A nanobody against the Staphylococcus toxin TscT

An aspartate stands out on the helical face of TscT, a Staphylococcus type II toxin-antitoxin toxin, where both side chains and backbone of the starting nanobody's CDR3 loop hydrogen-bond to it. Nearby lie leucines and more acidic residues. All structures and binding effects here are predictions from evaluating modelled interfaces, and none is a measurement.

Target sequence: MNFEMDNLIVAFKVLKGNFEDLKEVQGWFDDENLPYEDHYTMTKDEALSYACGYHEHRIHSKQMFDLLRLYVSDFEKLIEDFKELEKALSDESLTTESDNA

Starting nanobody: QVQLVESGGGMVQPGGSLRLSCAASGFTISSYYMSWVRRAPGKGPEWVSTITEDGSSTYYADSVKGRFTISRDNAKNTLYLQMNSLKPEDTALYYCARVSITPSGTYYFSYWGQGTQVTVSS

Computed backbone of the complex, before any changes:
């Protein structure tokens, strides 16, 4: 059994789940805080109501960006480790390296 | 080229001791958590022990706690497992494994050695 490959696949699945969760939370944010279509002109009351949530929206936006940055970094790390494993497996097949193509 | 080479296995009687070594090359073990994992005949892999990068914390499976001691010598790029009070159920192929951590905190084994056989029998 190639345990190293199986572990990497599980790690990629965890990362995919993290991206799916982030997408779902962003969808919630959009539904709660961006209900208006493009070019919609808010009434005065609508604009005031939206403004009351500005500080919380700013915190949410920062948190989403920070998580996105971390998950992209996770992906880069997993790709590095995958390349390292791929190289190690290629070296182990040296007894069949006589590829006279 | 990342390489982990386990050694120090052999045959020993119940109650005996062995010290396993894992020589690493192609990377610096001081940057990684390191683990021992074993595979007994007819069973899947079983986690045995893990040690932090600087050795400040060590962790053990319940089945080996108090009998096994994990250690590392980062200057020699080597991981160790001192196994005392060995039992027949400790018979297995013992692997040294490198642990990686993603920036968001996911742990996984990123490389394994070929293993060293430990046999405990009368």
């Amino acid at each position: 059994m190639n345990f190293e490959m199986d572990n990497l696949i599980v790690a990629f699945k965890v990362l995919k789940g993290n991206f799916e969760d982030l997408k779902e939370v962003q969808g919630w944010f959009d539904d709660e805080n961006l209900p208006y279509e493009d070019h919609y002109t808010m009434t005065k009351d609508e604009a005031l109501s939206y403004a009351c949530g500005y500080h919380e929206h700013r915190i949410h936006s920062k948190q989403m960006f920070d998580l996105l940055r971390l998950y992209v970094s996770d992906f880069e790390k997993l790709i590095e480790d995958f390349k390292e494993l791929e190289k190690a497996l290629s070296d182990e097949s040296l007894t069949t390296e006589s590829d006279n193509a | 080229q990342v390489q982990l080479v386990e050694s120090g296995g052999g045959m020993v009687q119940p109650g005996g001791s062995l010290r396993l070594s894992c020589a690493a090359s192609g990377f610096t073990i001081s940057s990684y958590y390191m683990s021992w994992v074993r595979r007994a005949p007819g069973k899947g892999p079983e986690w045995v022990s893990t040690i932090t990068e600087d050795g400040s914390s060590t962790y053990y499976a319940d089945s080996v706690k108090g009998r096994f001691t994990i250690s590392r010598d980062n200057a020699k790029n080597t991981l160790y497992l001192q196994m005392n009070s060995l039992k027949p159920e400790d018979t297995a192929l013992y692997y040294c494994a490198r642990v990686s951590i993603t920036p968001s905190g996911t742990y996984y084994f990123s490389y394994w050695g070929q293993g060293t056989q430990v046999t405990v029998s009368s």

Numbering runs sequentially along each chain, without an antibody scheme. The aspartate is target Asp74, and CDR3 lies across its helix and the one bearing Asn7 and Ala11, while the framework meets target Phe3, Glu4 and Glu84. Every change is made in the nanobody, on the best design so far, called the reference.

1. Phe109Tyr adds a hydroxyl to a CDR3 ring that rests against target Asn7. The design is a better predicted binder and becomes the reference. Tyr109 keeps that packing and also shows a backbone hydrogen bond to Asn7. A more polar ring may suit the neighboring amide, but the contacts reveal no direct role for the hydroxyl.

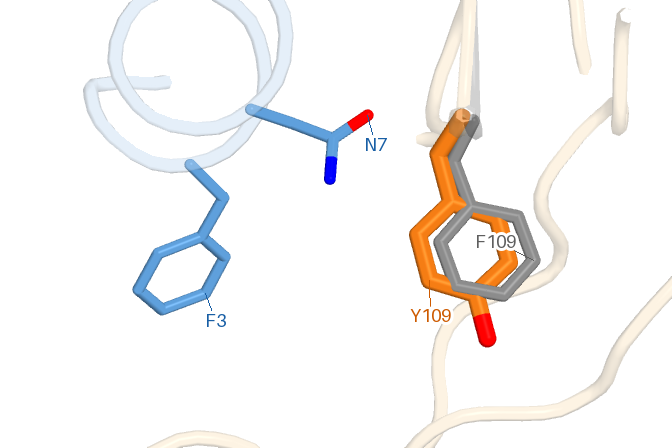
Phe109Tyr beside target Phe3 and Asn7, with the old side chain in gray, the new one in orange and target residues in blue. The close-ups each come from a single predicted structure, whose polar contacts are dashed; a bond that most other predictions lack is treated as absent in the text.

2. Tyr108Phe removes the hydroxyl from a CDR3 tyrosine that lies against target Leu8, Ala11, Leu78 and Asp81 and hydrogen-bonds to Asp81. The predicted effect is strongly negative, and no reliable binding pose emerges. Since phenylalanine keeps the ring, the likely loss is the bond to Asp81, which may hold that ring in place among the nonpolar residues.

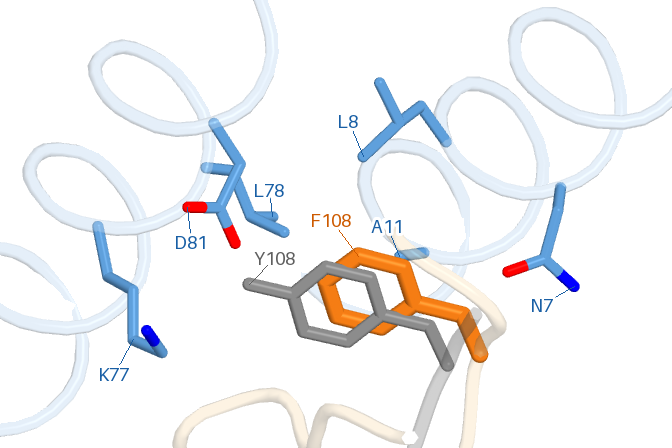
Tyr108Phe overlaid on the reference pose, among target Leu8, Ala11, Leu78 and Asp81.

3. Ser104Asn replaces a CDR3 serine that touches target Leu70 and Tyr71 and hydrogen-bonds to Asp74 through both backbone and side chain. This design is expected to be a much weaker binder, and its placement on the target is uncertain. Asparagine can donate hydrogen bonds too, but its larger amide probably cannot reproduce the serine's close approach to the carboxylate.

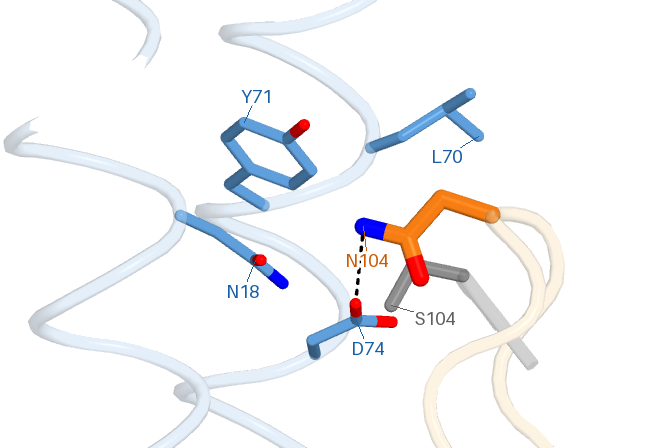
Ser104Asn with target Asn18, Leu70, Tyr71 and Asp74.

4. At the base of CDR3, Arg98Asn exchanges the arginine that forms a salt bridge with target Glu84 for a short, neutral amide. The change is computed to be highly unfavorable. There is no trustworthy pose to inspect, but asparagine presumably lacks both the reach and the charge to pair with this acidic stretch of helix.

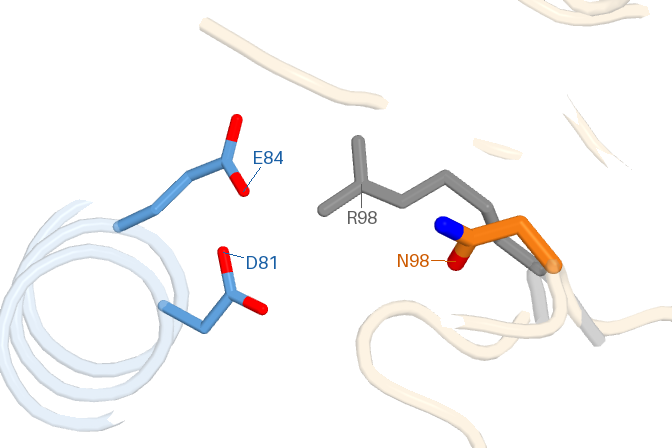
Arg98Asn superimposed on the reference pose, near target Asp81 and Glu84.

5. Thr102His puts an imidazole where a CDR3 threonine hydrogen-bonds to target Asp74 and sits against Asp74 and Leu78. The result is a far poorer predicted binder, with no well-defined complex. Histidine is still polar, but its ring may be too bulky to present a donor where the threonine hydroxyl sits.

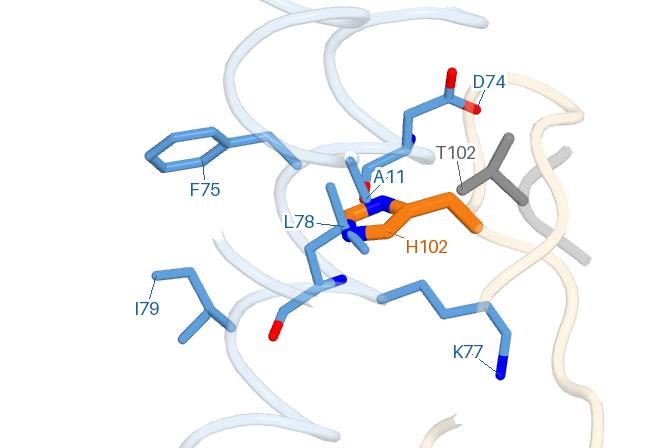
Thr102His laid onto the reference pose, with target Asp74, Lys77 and Leu78 among its neighbors.

6. Thr102Val keeps the branched shape that meets target Asp74 and Leu78, while swapping the hydroxyl bonded to Asp74 for a methyl. It is predicted to be very harmful, and the nanobody cannot be placed with confidence. Valine is nearly the size of threonine, so this points to the hydroxyl itself: a carboxylate covered by a methyl loses water and gets no hydrogen bond in return.

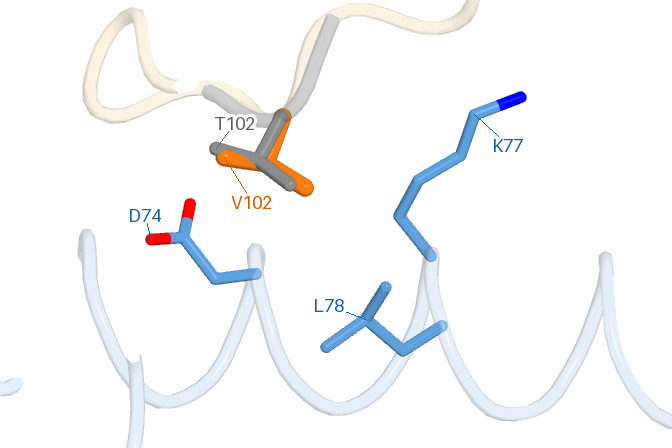
Thr102Val beside target Asp74, Lys77 and Leu78.

7. Pro103Gly removes the CDR3 ring that, in the current reference, leans on target Ser73, Asp74 and Lys77. A much weaker binder is expected, and the modelling gives no dependable pose. Glycine offers no side chain for packing and frees the backbone, which could unsettle the nanobody's flanking Thr102 and Ser104.

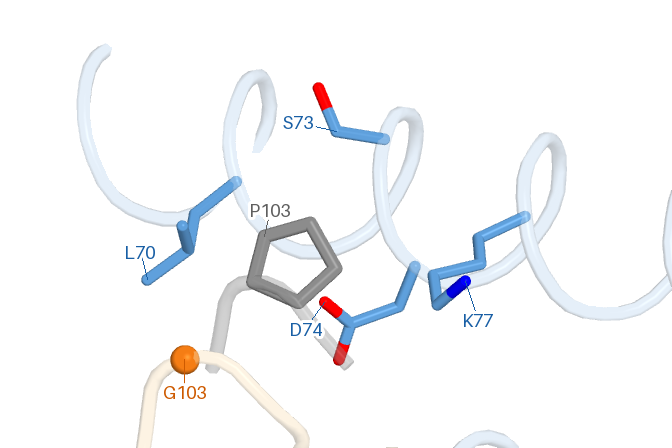
Pro103Gly overlaid on the reference pose, with target Leu70, Ser73, Asp74 and Lys77.

8. Thr106Ile enlarges a CDR3 residue that only grazes target Val14 and makes it nonpolar. The change is computed to be favorable and is carried forward. Ile106 packs against target Ala11, Val14 and Leu15, which form a hydrophobic patch on one side of their helix. Burying that patch is the likely source of the gain.

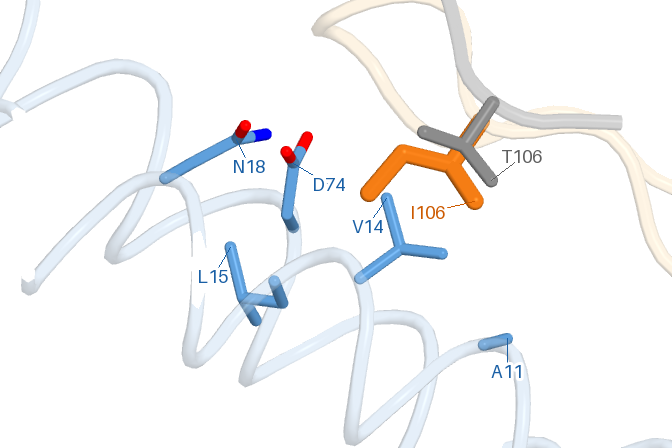
Thr106Ile with target Ala11, Val14, Leu15, Asn18 and Asp74.

9. Ile106Met puts a longer, unbranched chain in place of the isoleucine on target Ala11, Val14 and Leu15. This is a poorer predicted binder, so isoleucine stays. Met106 keeps Ala11 and Val14 but misses Leu15. Elsewhere, nanobody Thr102, Tyr109 and Ser110 lose packing, while Tyr111 gains contact with target Glu84 and Trp112 a backbone hydrogen bond to target Glu4. Flexible methionine seems to fit the patch less snugly and may shift the loop.

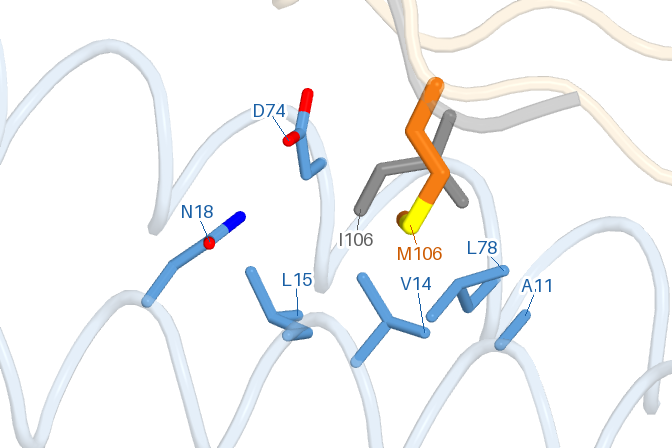
Ile106Met facing target Ala11, Val14 and Leu15.

10. Tyr109Phe restores the starting residue where tyrosine has packing and a backbone hydrogen bond with target Asn7. The predicted effect is negative, and tyrosine is retained. Phenylalanine makes the same contacts here, backbone bond included, so the preference agrees with design 1 but the contacts do not explain it.

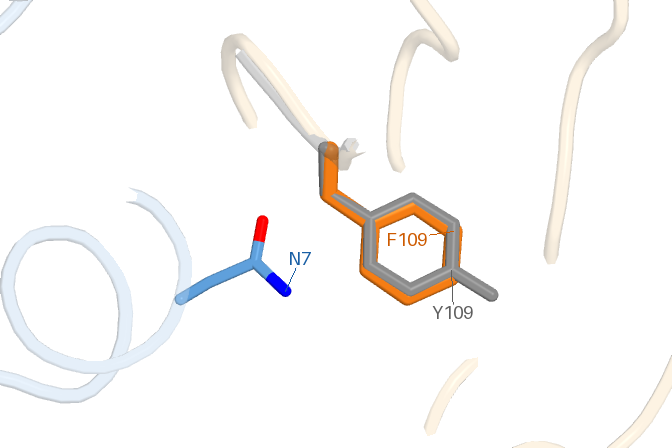
Tyr109Phe next to target Asn7.

11. Thr102Leu substitutes a larger hydrocarbon for the threonine that bonds to target Asp74 and touches Leu78. The design is expected to bind far more weakly. Leu102 lies against target Asp74, Lys77 and Leu78, but the hydrogen bond is gone. Nanobody Ile106, Tyr109 and Ser110 lose some packing, while Tyr108 and Trp112 gain contacts. As with valine, nonpolar contact appears to be no substitute for the hydroxyl.

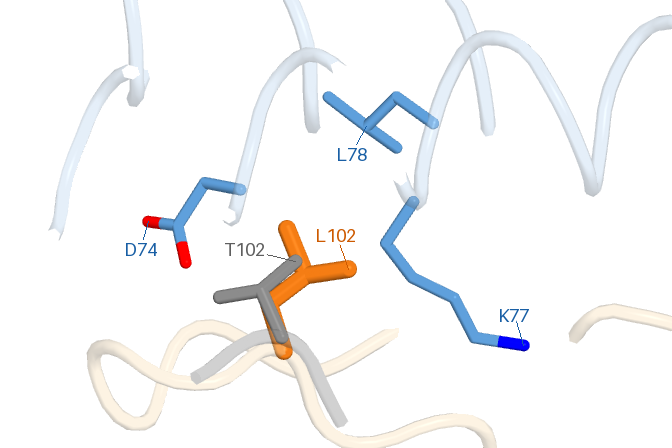
Thr102Leu with target Asp74, Lys77 and Leu78.

12. Ser100Arg introduces a long, positive side chain at a CDR3 position that just brushes target Lys77 and Asp81. It is predicted to be harmless but no help, and is not kept. Arg100 forms a salt bridge with Asp81 yet comes close to the like charge of Lys77, so attraction and repulsion may cancel. Nanobody Tyr111 also gains contact with target Glu84, while Thr102 loses target Leu78.

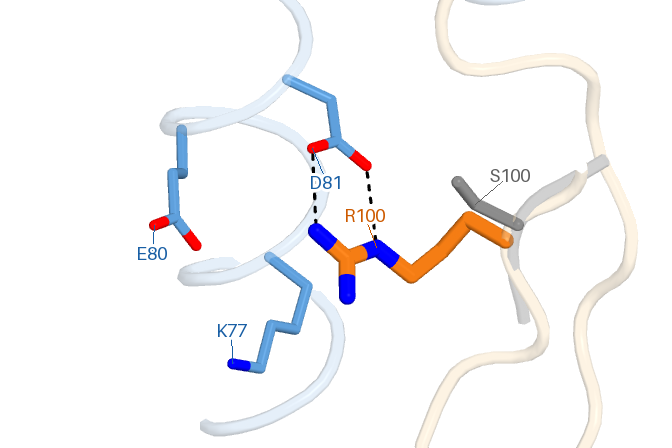
Ser100Arg near target Lys77, Glu80 and Asp81.

13. Pro103Gln replaces the proline, here resting on target Ser73 and Asp74, with a flexible polar side chain. The predicted effect is about neutral, and the reference keeps proline. Gln103 reaches target Leu70 and makes a backbone hydrogen bond to Asp74. Taken with the glycine result, this suggests that the ring is dispensable if its replacement supplies contacts and leaves the backbone less free than glycine does.

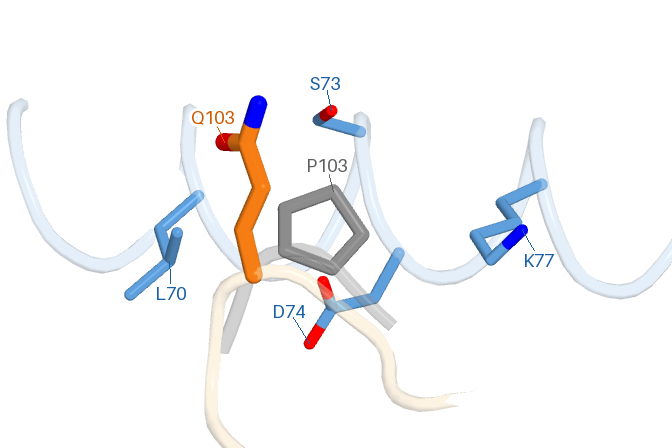
Pro103Gln among target Leu70, Ser73, Asp74 and Lys77.

14. Tyr108Lys places a positive charge where the tyrosine bonds to target Asp81 and covers Leu8, Ala11 and Leu78. This is computed to be very unfavorable, and no convincing complex results. Lysine could in principle pair with the aspartate, but probably cannot cover the nonpolar surface as a ring does. Together with design 2, this argues that both ring and hydroxyl matter.

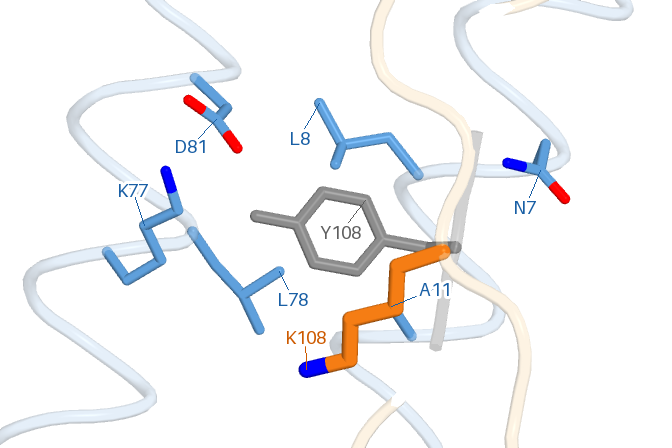
Tyr108Lys superimposed on the reference pose, with target Leu8, Ala11, Leu78 and Asp81.

15. Thr102Lys brings a long amine to the position that hydrogen-bonds to target Asp74 and contacts Leu78. The design is a much poorer predicted binder, without a reliable pose. Although its charge complements Asp74, lysine likely overshoots a partner that a short hydroxyl reaches, and target Lys77 may repel it.

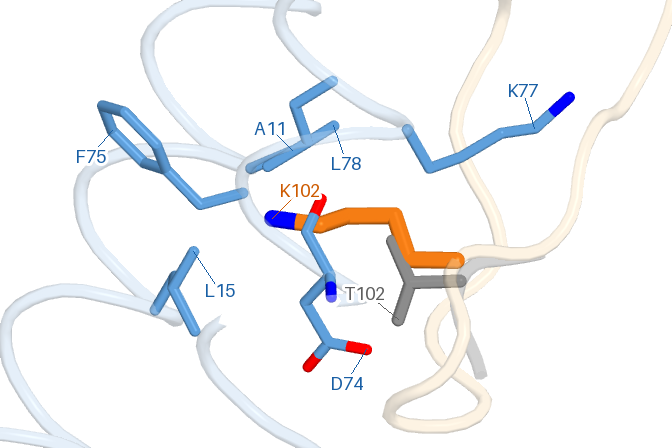
Thr102Lys laid onto the reference pose, near target Asp74, Phe75, Lys77 and Leu78.

16. Tyr111Leu trades the aromatic ring at the end of CDR3, which lies against target Ala88, for a smaller aliphatic group. The change is predicted to be helpful, and this design becomes the reference. Leu111 makes only glancing contact with target Leu85 and Ala88, so added packing does not account for the gain. Possibly the smaller residue lets the rest of the loop seat more comfortably.

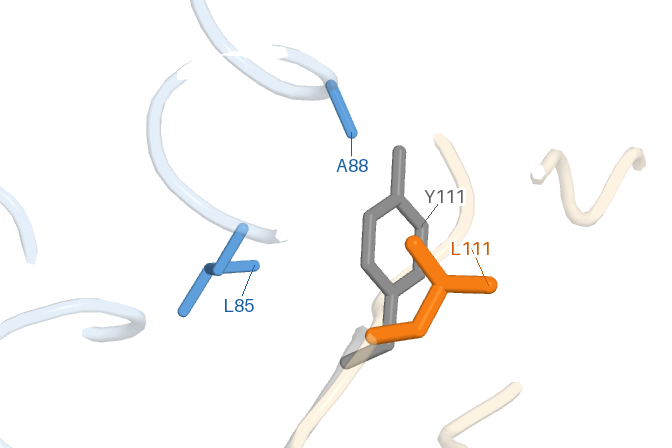
Tyr111Leu beside target Leu85 and Ala88.

17. Ser110Phe sets a large ring in place of a small CDR3 residue that touches target Asp81. The predicted effect is strongly negative. Phe110 contacts target Asp81, Glu84 and Leu85, and nanobody Ser100 and Thr102 gain contacts, but nanobody Tyr95, Pro103 and Tyr109 lose their packing on target Phe3, Lys77 and Asn7, respectively. The ring may shield the carboxylates from water and push other parts of the interface out of position.

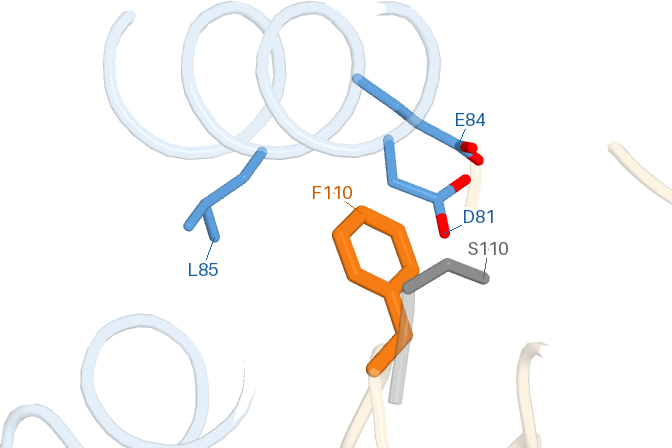
Ser110Phe with target Asp81, Glu84 and Leu85.

18. Thr102Leu recurs, now on the reference carrying Leu111, where threonine still bonds to target Asp74 and meets Leu78. It is again computed to be highly unfavorable. Leucine touches target Asp74, Lys77 and Leu78 without hydrogen-bonding, and nanobody Pro103 loses contact with target Ser73 and Lys77. A new hydrogen bond from nanobody Ser100 to target Asp81 apparently cannot compensate.

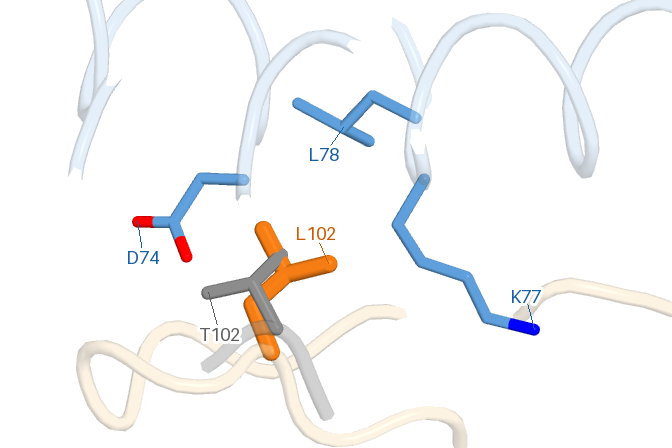
Thr102Leu alongside target Asp74, Lys77 and Leu78.

19. Tyr107Ala trims a CDR3 tyrosine that has no consistent contact with the target. Predicted binding is essentially unchanged, and the reference keeps tyrosine. Ala107 finds no lasting partner either, which suggests that this side chain contributes little to the interface, even though both its neighbors engage the target.

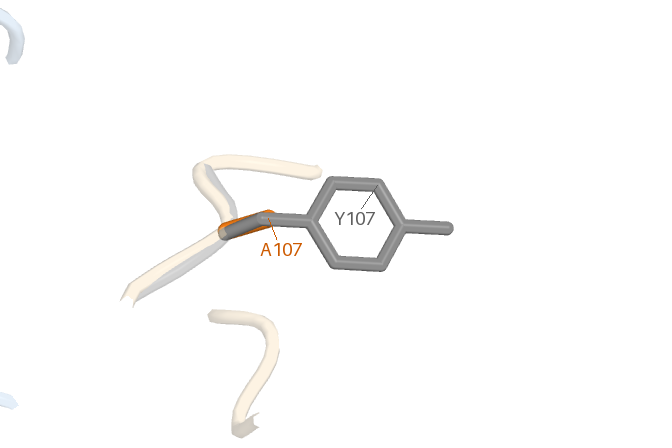
Tyr107Ala, with no target residue close enough to be drawn.

The best of the series is design 16, which carries Phe109Tyr, Thr106Ile and Tyr111Leu. It is a far better predicted binder than the start, and its interface is modelled with confidence.

Final nanobody: QVQLVESGGGMVQPGGSLRLSCAASGFTISSYYMSWVRRAPGKGPEWVSTITEDGSSTYYADSVKGRFTISRDNAKNTLYLQMNSLKPEDTALYYCARVSITPSGIYYYSLWGQGTQVTVSS

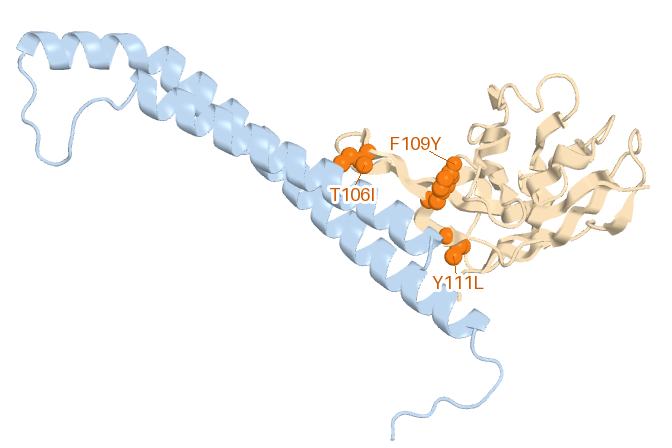
The whole final complex, with the target in pale blue, the nanobody in pale orange and the side chains that differ from the start as orange spheres.

For this target, the predictions favor a CDR3 that gives each of the main acidic residues a well-fitted partner. Target Asp74 is best served by the small hydroxyls of Thr102 and Ser104, target Asp81 by Tyr108, whose ring also covers nearby leucines, and target Glu84 by the long, charged Arg98. On the other helix, they favor branched, hydrophobic Ile106 against target Ala11, Val14 and Leu15, and Tyr109 beside target Asn7. Leucine is preferred to tyrosine at nanobody position 111, for unclear reasons. Framework Arg39, Pro45, Tyr95 and Trp112 surround target Phe3, though no change tests their importance.

There is some predicted latitude in the nanobody for arginine at 100, glutamine at 103 and alanine at 107. The changes to avoid are those that remove the hydroxyl at 102, 104 or 108, shorten and neutralize 98, or put glycine at 103 or a bulky ring at 110. In these models, extra packing or a complementary charge does not make up for losing a well-placed hydrogen bond to one of the target's aspartates.